The target is a c-type cytochrome from Cupriavidus.

Target sequence: MRTTTKYIKACLSLVIALGVSAGAGAQELDAGKTIFAKNCAVCHQASGQGQDGLAPALTAYPARYASTEGGRALLANIALYGLLGAIQNGGKQYNGSMPSFRTMSDEELAGVLSYIALDLSGGKAAGSQPISADEVKARRAQNLTPTEVRHLREQVLKDAGL

Starting binder sequence: SSELEEIERRWRELRRKLIKAPGSNPGNVIHFDRLVAMAKELPPEERRLLVKHMRRRLKYLERMYPELRRRAQQ

The predicted pose of the binder on its target:
Amino acid sequence: MRTTTKYIKACLSLVIALGVSAGAGAQELDAGKTIFAKNCAVCHQASGQGQDGLAPALTAYPARYASTEGGRALLANIALYGLLGAIQNGGKQYNGSMPSFRTMSDEELAGVLSYIALDLSGGKAAGSQPISADEVKARRAQNLTPTEVRHLREQVLKDAGL
Amino acid sequence: SSELEEIERRWRELRRKLIKAPGSNPGNVIHFDRLVAMAKELPPEERRLLVKHMRRRLKYLERMYPELRRRAQQ
Repeated sequence: MRTTTKYIKACLSLVIALGVSAGAGAQELDAGKTIFAKNCAVCHQASGQGQDGLAPALTAYPARYASTEGGRALLANIALYGLLGAIQNGGKQYNGSMPSFRTMSDEELAGVLSYIALDLSGGKAAGSQPISADEVKARRAQNLTPTEVRHLREQVLKDAGL
Repeated sequence: SSELEEIERRWRELRRKLIKAPGSNPGNVIHFDRLVAMAKELPPEERRLLVKHMRRRLKYLERMYPELRRRAQQ
């Protein structure tokens, strides 16, 4: 008679643990998608396809950046501080600027960067992990200027062979 | 600083026109608004570089608006 009570408790615990994990991951990416649509898509477009001369496509390179510590930090620094000056991306030149989003919270930026890297860029299928709020927090302390971010980008891309 | 004030004044006038212009890309307005906000937060040397870019960008947008208006009349 005591064996049936043990099985009921074990089954209940297992079900609860699985449900919590699945809900948290989906909710984070949904919030990142909403932030992207409101703040980023106006320049990068709804599917991240970009606009020539204004905003590069986000459909390939963010997943590659997210596979390295330096690339993840660069994505966070670009979102935090913006970019100023000419860059090359996917064989195209962009001669302008991306604005700073440093007034967004660490959680909001982590969510939208994770959405960009895992969803728009296909990094989820490549096994990339979400960009965490702690990763964003660590970059927020750097207080870079948009020109310093462009120079950092050049060095990170060179060093990582990206 | 007086250069940034001139750019802001010219931008305010053009901005009202671009918001109403048929076929204009709202990204141009949102982007330049954020550049104005950035310029106010940057240190002087970085601000100088951004202001140079903003002057060039404003000149382009000012030339683009008459073309949008002309096409809407066709």

Every structure and binding outcome here is computed from a predicted interface, and none is measured.

## Variant 1: M38L

In the starting design, our first baseline, binder M38 on helix 2 rests against target P99, S100 and P146. Would M38L count as an affinity-maturing mutation?

Prediction: No, it erodes the modelled affinity. No reliable bound arrangement emerges. Branched leucine may fit this proline-rich surface less well than long, flexible methionine.

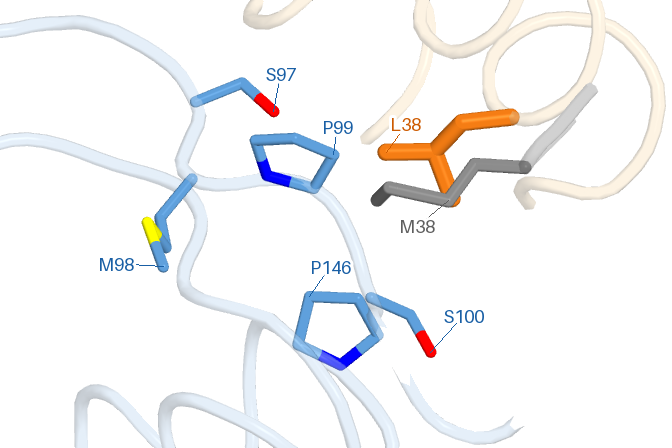
M38L, with the old side chain gray, the new one orange, and target S97, M98, P99, S100 and P146 blue. The close-ups each come from a single predicted structure, whose polar contacts are dashed; only those that persist from model to model count as bonds in the text.

## Variant 2: H31F/L35K

On helix 2, binder H31 touches target L54 and P99 and hydrogen-bonds to the S97 backbone, while binder L35 grazes S97. If we swap in H31F/L35K, does the binder hold on any differently?

Prediction: Yes, it is expected to lose hold. Its placement becomes uncertain, and this pair alone cannot tell us which mutation is responsible.

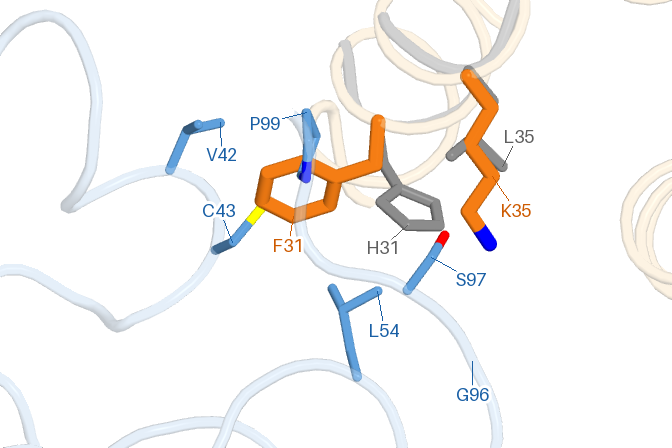
H31F/L35K overlaid on the baseline pose, near target V42, C43, L54, S97 and P99.

## Variant 3: R34L/E46D

Binder R34 on helix 2 lies against target P99 and F101 and hydrogen-bonds to the S100 backbone. Binder E46 on helix 3 contacts target T145, P146 and T147, hydrogen-bonding to both threonines. Suppose we introduce R34L/E46D: what happens to binding?

Prediction: Computed binding stays about the same, and the baseline stands. Binder L34 keeps only target P99, while binder D46 packs less but retains the hydrogen bonds, which may be enough in this setting.

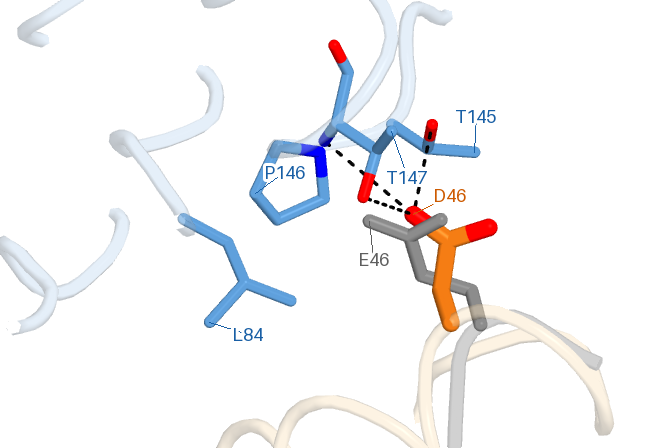
E46D beside target L84, T145, P146 and T147.

## Variant 4: E46L/H53Y

Binder E46 bonds to target T145 and T147, and binder H53, further along helix 3, leans on target L84 and G96. Does E46L/H53Y bind more tightly or more loosely than the baseline?

Prediction: Far more loosely, with no dependable modelled complex. Leucine cannot make glutamate's side-chain hydrogen bonds, and tyrosine may crowd its site, but the two effects cannot be separated.

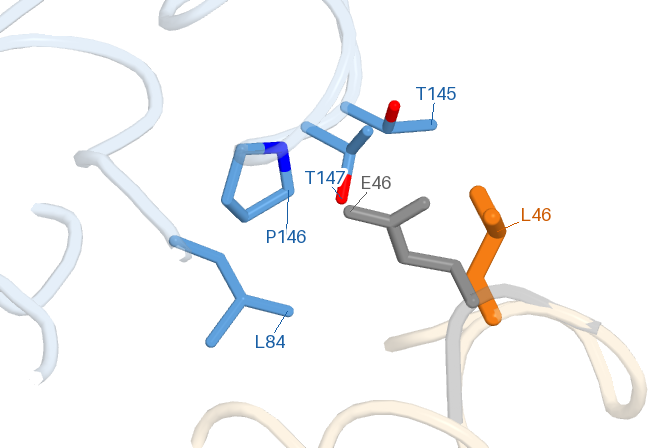
E46L overlaid on the baseline pose, near target L84, T145, P146 and T147.

## Variant 5: H31F

Binder H31 sits against target L54 and P99 and bonds to the S97 backbone. Is H31F alone worse at binding than the baseline?

Prediction: No, it is predicted to be about equivalent, and it is not carried forward. Phenylalanine keeps the packing and adds target C43, perhaps offsetting the lost hydrogen bond. This points to L35K, alone or in combination, as the trouble in variant 2.

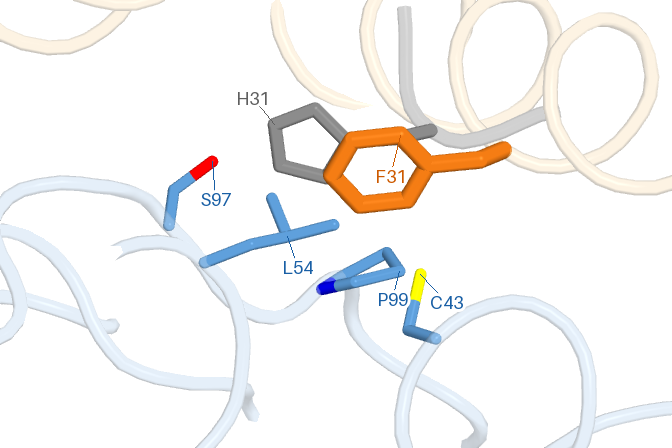
H31F among target C43, L54, S97 and P99.

## Variant 6: R34K

Binder R34 spans target P99 and F101 and bonds to the S100 backbone. What is the verdict on R34K: tighter, looser or the same?

Prediction: About the same computed binding, so arginine stays. Lysine preserves both packing contacts without the hydrogen bond, suggesting that this bond contributes little.

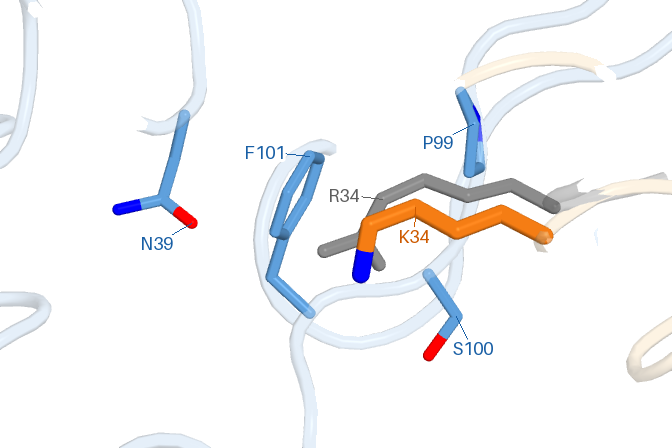
R34K near target N39, P99, S100 and F101.

## Variant 7: G27L

Binder G27 on helix 2 only brushes target V42 and C43. Would G27L mature the affinity?

Prediction: No, predicted affinity falls. The binder has no clear placement on the target. Glycine lacks a side chain, so its light contact may signal a close approach with little room to fill.

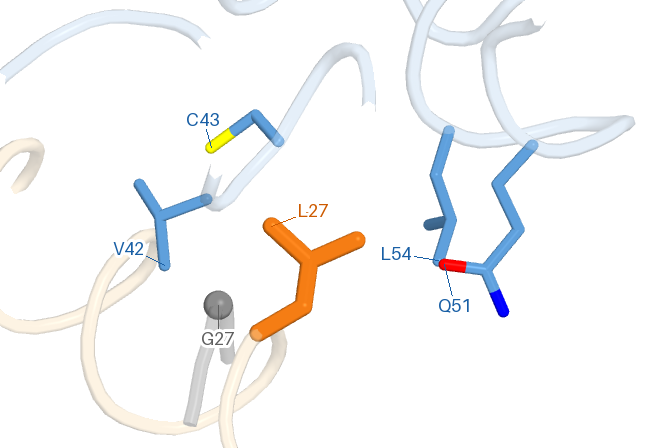
G27L facing target V42, C43, Q51 and L54.

## Variant 8: H53N

Binder H53 touches target L84 and G96 without forming a hydrogen bond. With H53N swapped in, does the binder's hold change?

Prediction: Yes, it is expected to hold on far better, and H53N enters the baseline. Asparagine still touches target L84 and forms hydrogen bonds to the N95 backbone and the N95 and S97 side chains, although binder E46 loses its bond to target T145. A compact amide can both donate and accept hydrogen bonds, which probably suits this polar stretch.

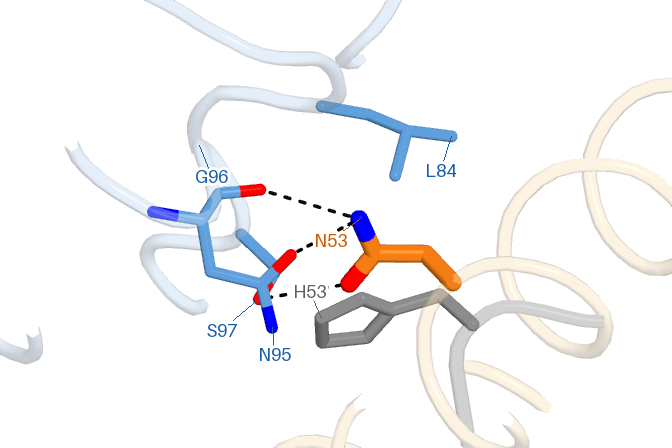
H53N beside target L84, N95, G96 and S97.

## Variant 9: L49E

Binder L49 on helix 3 makes glancing contact with target L84 and T147. What happens to binding if we add L49E to the new baseline?

Prediction: Modelled binding decreases. Glutamate grazes only target L84. The small change in contacts explains little, though a charge beside that leucine and near binder E46 may be unfavorable.

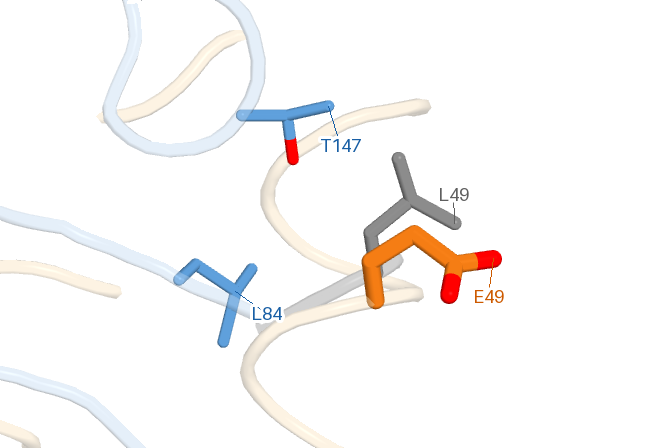
L49E near target L84 and T147.

## Variant 10: G27V/H31I

Binder G27 skims target V42, C43 and L54, while binder H31 meets target L54, P99 and the S97 backbone. Would you expect G27V/H31I to bind more tightly or more loosely?

Prediction: Much more loosely, with no convincing computed arrangement. Both new residues branch close to the backbone, which could strain helix 2 or crowd the target, but neither is tested alone.

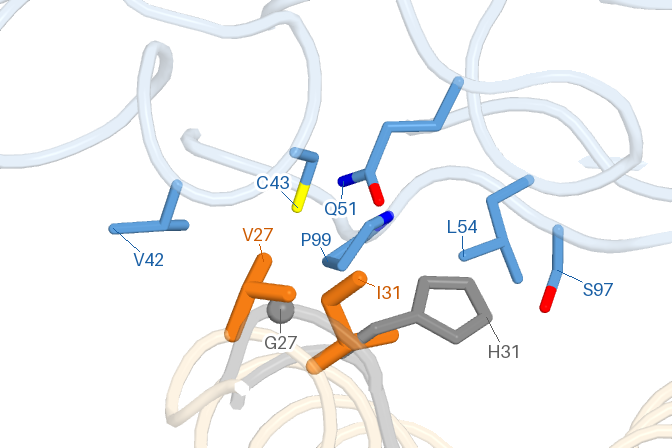
G27V/H31I with target V42, C43, Q51, L54, S97 and P99.

## Variant 11: R57N

Binder R57 on helix 3 hydrogen-bonds to the backbone of target G53. Is R57N worse at binding than the baseline?

Prediction: Yes, it is predicted to be far worse. Asparagine loses that bond and only brushes target G96 and S97. It is probably too short to reach the loop that arginine holds.

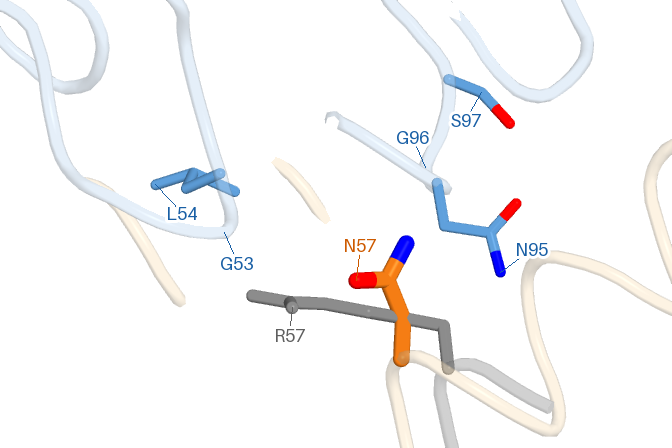
R57N near target G53, L54, N95, G96 and S97.

## Variant 12: R57S

The baseline still links binder R57 to the target G53 backbone. Your verdict on R57S: tighter, looser or the same?

Prediction: Far looser in the modelled complex. Serine makes no lasting target contact. Elsewhere, binder N25, I30 and H31 let go of target Q51, V42 and L54, respectively, while binder H31, E46 and L49 gain interactions with target C43, T145 and L84. Both replacements at position 57 suggest that arginine's reach helps anchor the binder.

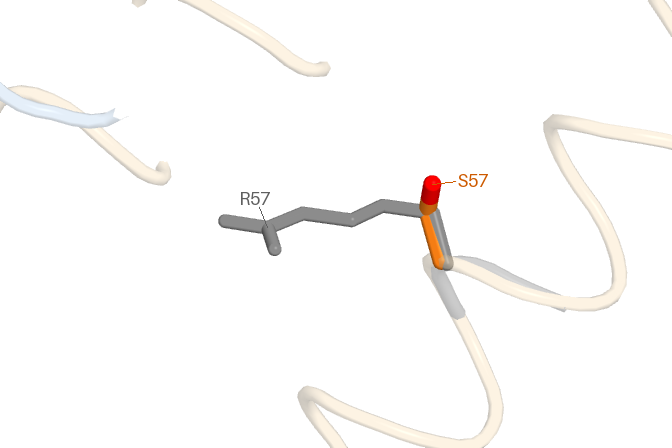
R57S, with the old binder overlaid on the new pose and no target residue close enough to draw.

## Variant 13: G27A/H31Y

Binder G27 lies lightly by target V42, C43 and L54, and binder H31 engages target L54, P99 and the S97 backbone. Is G27A/H31Y an affinity-maturing change?

Prediction: No, it erodes the expected affinity. Binder A27 now meets target V42, and binder Y31 keeps histidine's contacts while adding packing and a hydrogen bond at target S97. Binder E46 regains its bond to target T145 but leaves P146, and binder M38 leaves target P99 and S100. The local gains may come at the cost of fit further along the interface.

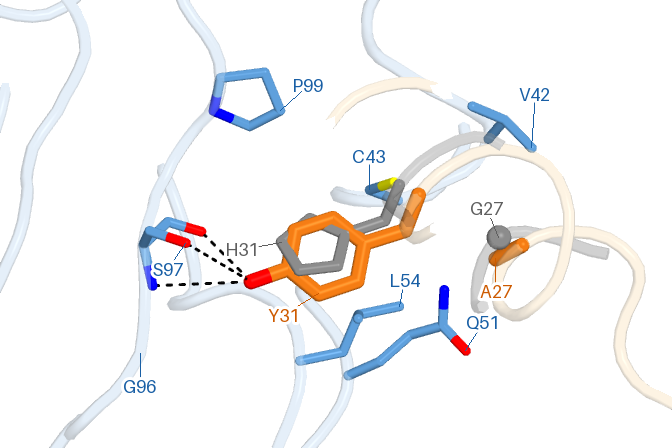
G27A/H31Y among target V42, C43, L54, S97 and P99.

## Variant 14: E46D

Binder E46 lies along target T145, P146 and T147, bonding to the side chain and backbone of T147. If we introduce E46D alone, what happens to binding?

Prediction: Computed binding decreases. Aspartate bonds to both threonines but loses the packing. Binder N25, I30 and H31 lose target Q51, V42 and L54, respectively, while binder N28, H31 and P43 pick up target V42, C43 and T145. The shorter side chain may tug the interface out of alignment. Variant 3 tolerates it alongside binder L34 and H53, so its cost seems to depend on context.

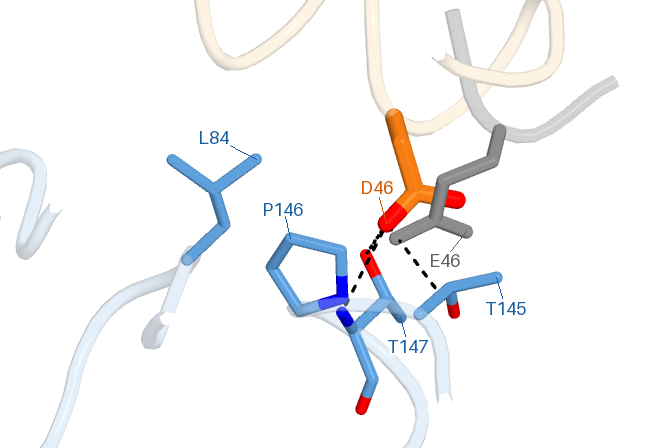
E46D next to target L84, T145, P146 and T147.

## Variant 15: L35T/L58F

Binder L35 now rests on target S97, while binder L58 on helix 3 has no persistent target contact. Does L35T/L58F bind more tightly or more loosely than the baseline?

Prediction: More tightly as modelled, and both mutations join H53N in the baseline. Binder T35 only grazes target S97 and P99, binder F58 makes no steady contact, and binder N53 loses its bond to target S97. These contacts do not explain the gain, and neither mutation can claim it alone.

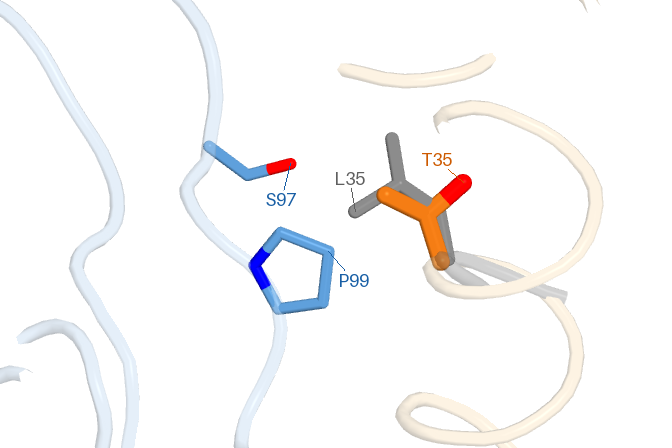
L35T beside target S97 and P99.

## Variant 16: E46F/R57H

Binder E46 covers target T145 through T147 and bonds to T147, while binder R57 bonds to target G53. Is E46F/R57H worse at binding than the updated baseline?

Prediction: Yes, predicted binding is far worse, and no trustworthy placement is found. Phenylalanine cannot supply glutamate's hydrogen bonds and histidine lacks arginine's reach, so two polar anchors may fail together.

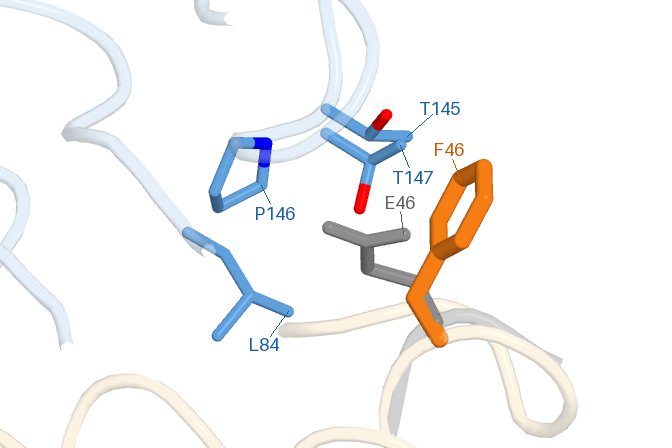
E46F overlaid on the baseline pose, by target L84, T145, P146 and T147.

## Variant 17: T35L/E46Y

Binder T35 brushes target S97 and P99, and binder E46 holds the target loop around T147. Is the verdict on T35L/E46Y tighter, looser or the same?

Prediction: Far looser, with the computed position left uncertain. Restoring leucine may contribute, but every variant with a bulky, uncharged residue at binder position 46 fares badly. That suggests a poor fit there, although each carries a second mutation.

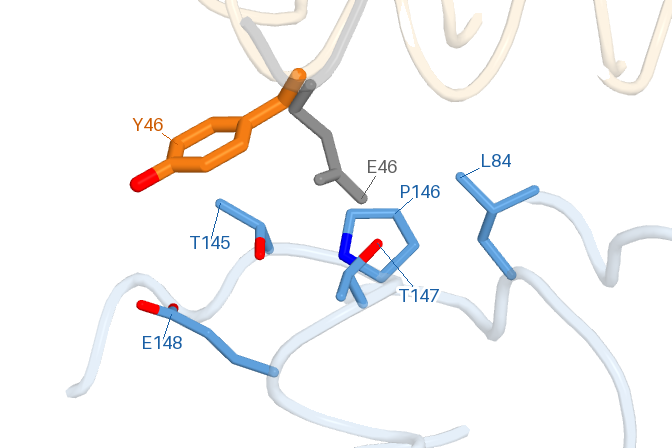
E46Y overlaid on the baseline pose, near target L84 and T145 through E148.

## Variant 18: R34H/L42E

Binder R34 contacts target P99 and F101, and binder L42, in the loop between helices 2 and 3, touches target P146. Does swapping in R34H/L42E change the binder's hold?

Prediction: Yes, it is expected to lose much of its hold. The binder shifts, with its H34 meeting target P99 and bonding to S97, and its E42 meeting target L84 and bonding to T147. Binder E46 gains a salt bridge to target R150, but binder N25 loses target Q51, and binder M38 trades target P99 and S100 for L84. The new contacts apparently cannot replace the original fit.

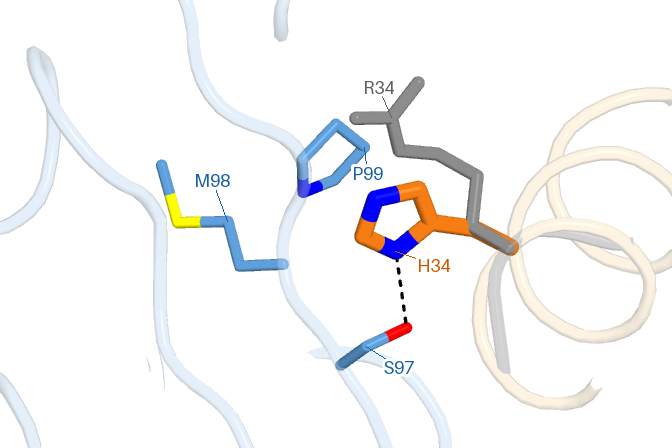
R34H near target S97, M98 and P99, with the old binder overlaid on the new pose.

## Variant 19: M38Q/L50H

Binder M38 nestles against target P99, S100 and P146, and binder L50 on helix 3 against target L84. Would M38Q/L50H mature the affinity?

Prediction: No, modelled affinity drops sharply, and no well-defined complex emerges. Both mutations put polar groups against largely nonpolar surfaces, a plausible cause that cannot be assigned to either alone.

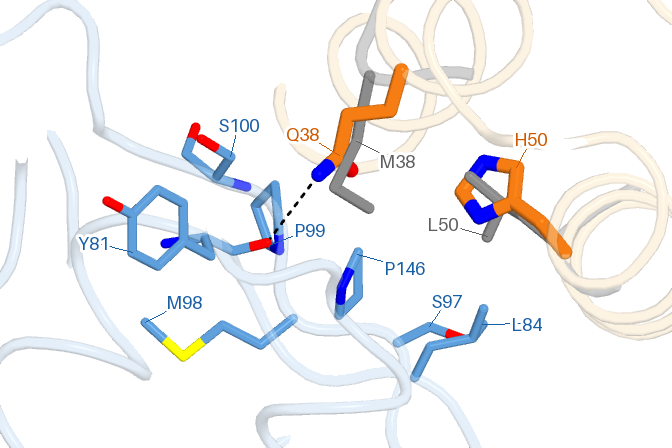
M38Q/L50H with target Y81, L84, P99, S100 and P146.

## What the target wants

The best design is H53N/L35T/L58F, predicted to bind far better than the start through a confidently modelled interface.

Final binder sequence: SSELEEIERRWRELRRKLIKAPGSNPGNVIHFDRTVAMAKELPPEERRLLVKNMRRRFKYLERMYPELRRRAQQ

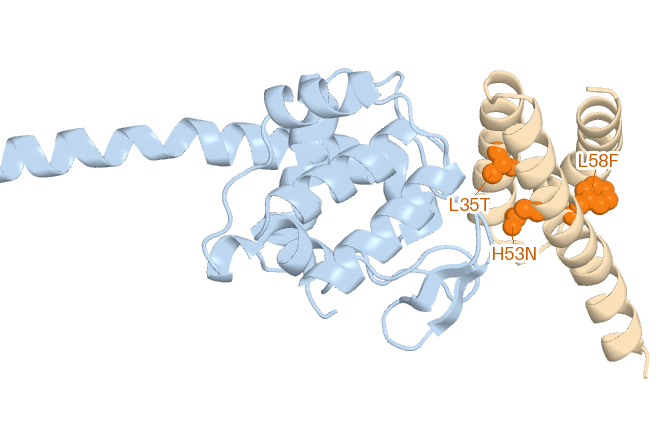
The final complex, with the target pale blue, the binder pale orange, and the side chains changed by H53N/L35T/L58F as orange spheres.

On binder helix 3, the predictions favor polar side chains of suitable length: compact N53 for the target N95 backbone, long R57 for the target G53 backbone, and E46 to bond to target T147 while packing along its loop. They also favor nonpolar packing, with binder M38 on target P99 and P146, binder L42 on target P146, and binder L50 on target L84, though the two leucines are changed only in paired mutations.

Binder position 31 accepts histidine or phenylalanine against target L54 and P99, and position 34 accepts arginine or lysine across target P99 and F101. Binder T35 and F58 are favored as a pair. Binder N25 and I30 contact target Q51 and V42 but are never varied.

The predictions favor keeping glycine at binder position 27, and avoiding lysine at 35, glutamate at 49, bulky uncharged residues at 46 and shorter side chains at 46 or 57. Above all, they favor new hydrogen bonds that leave the existing packing in place.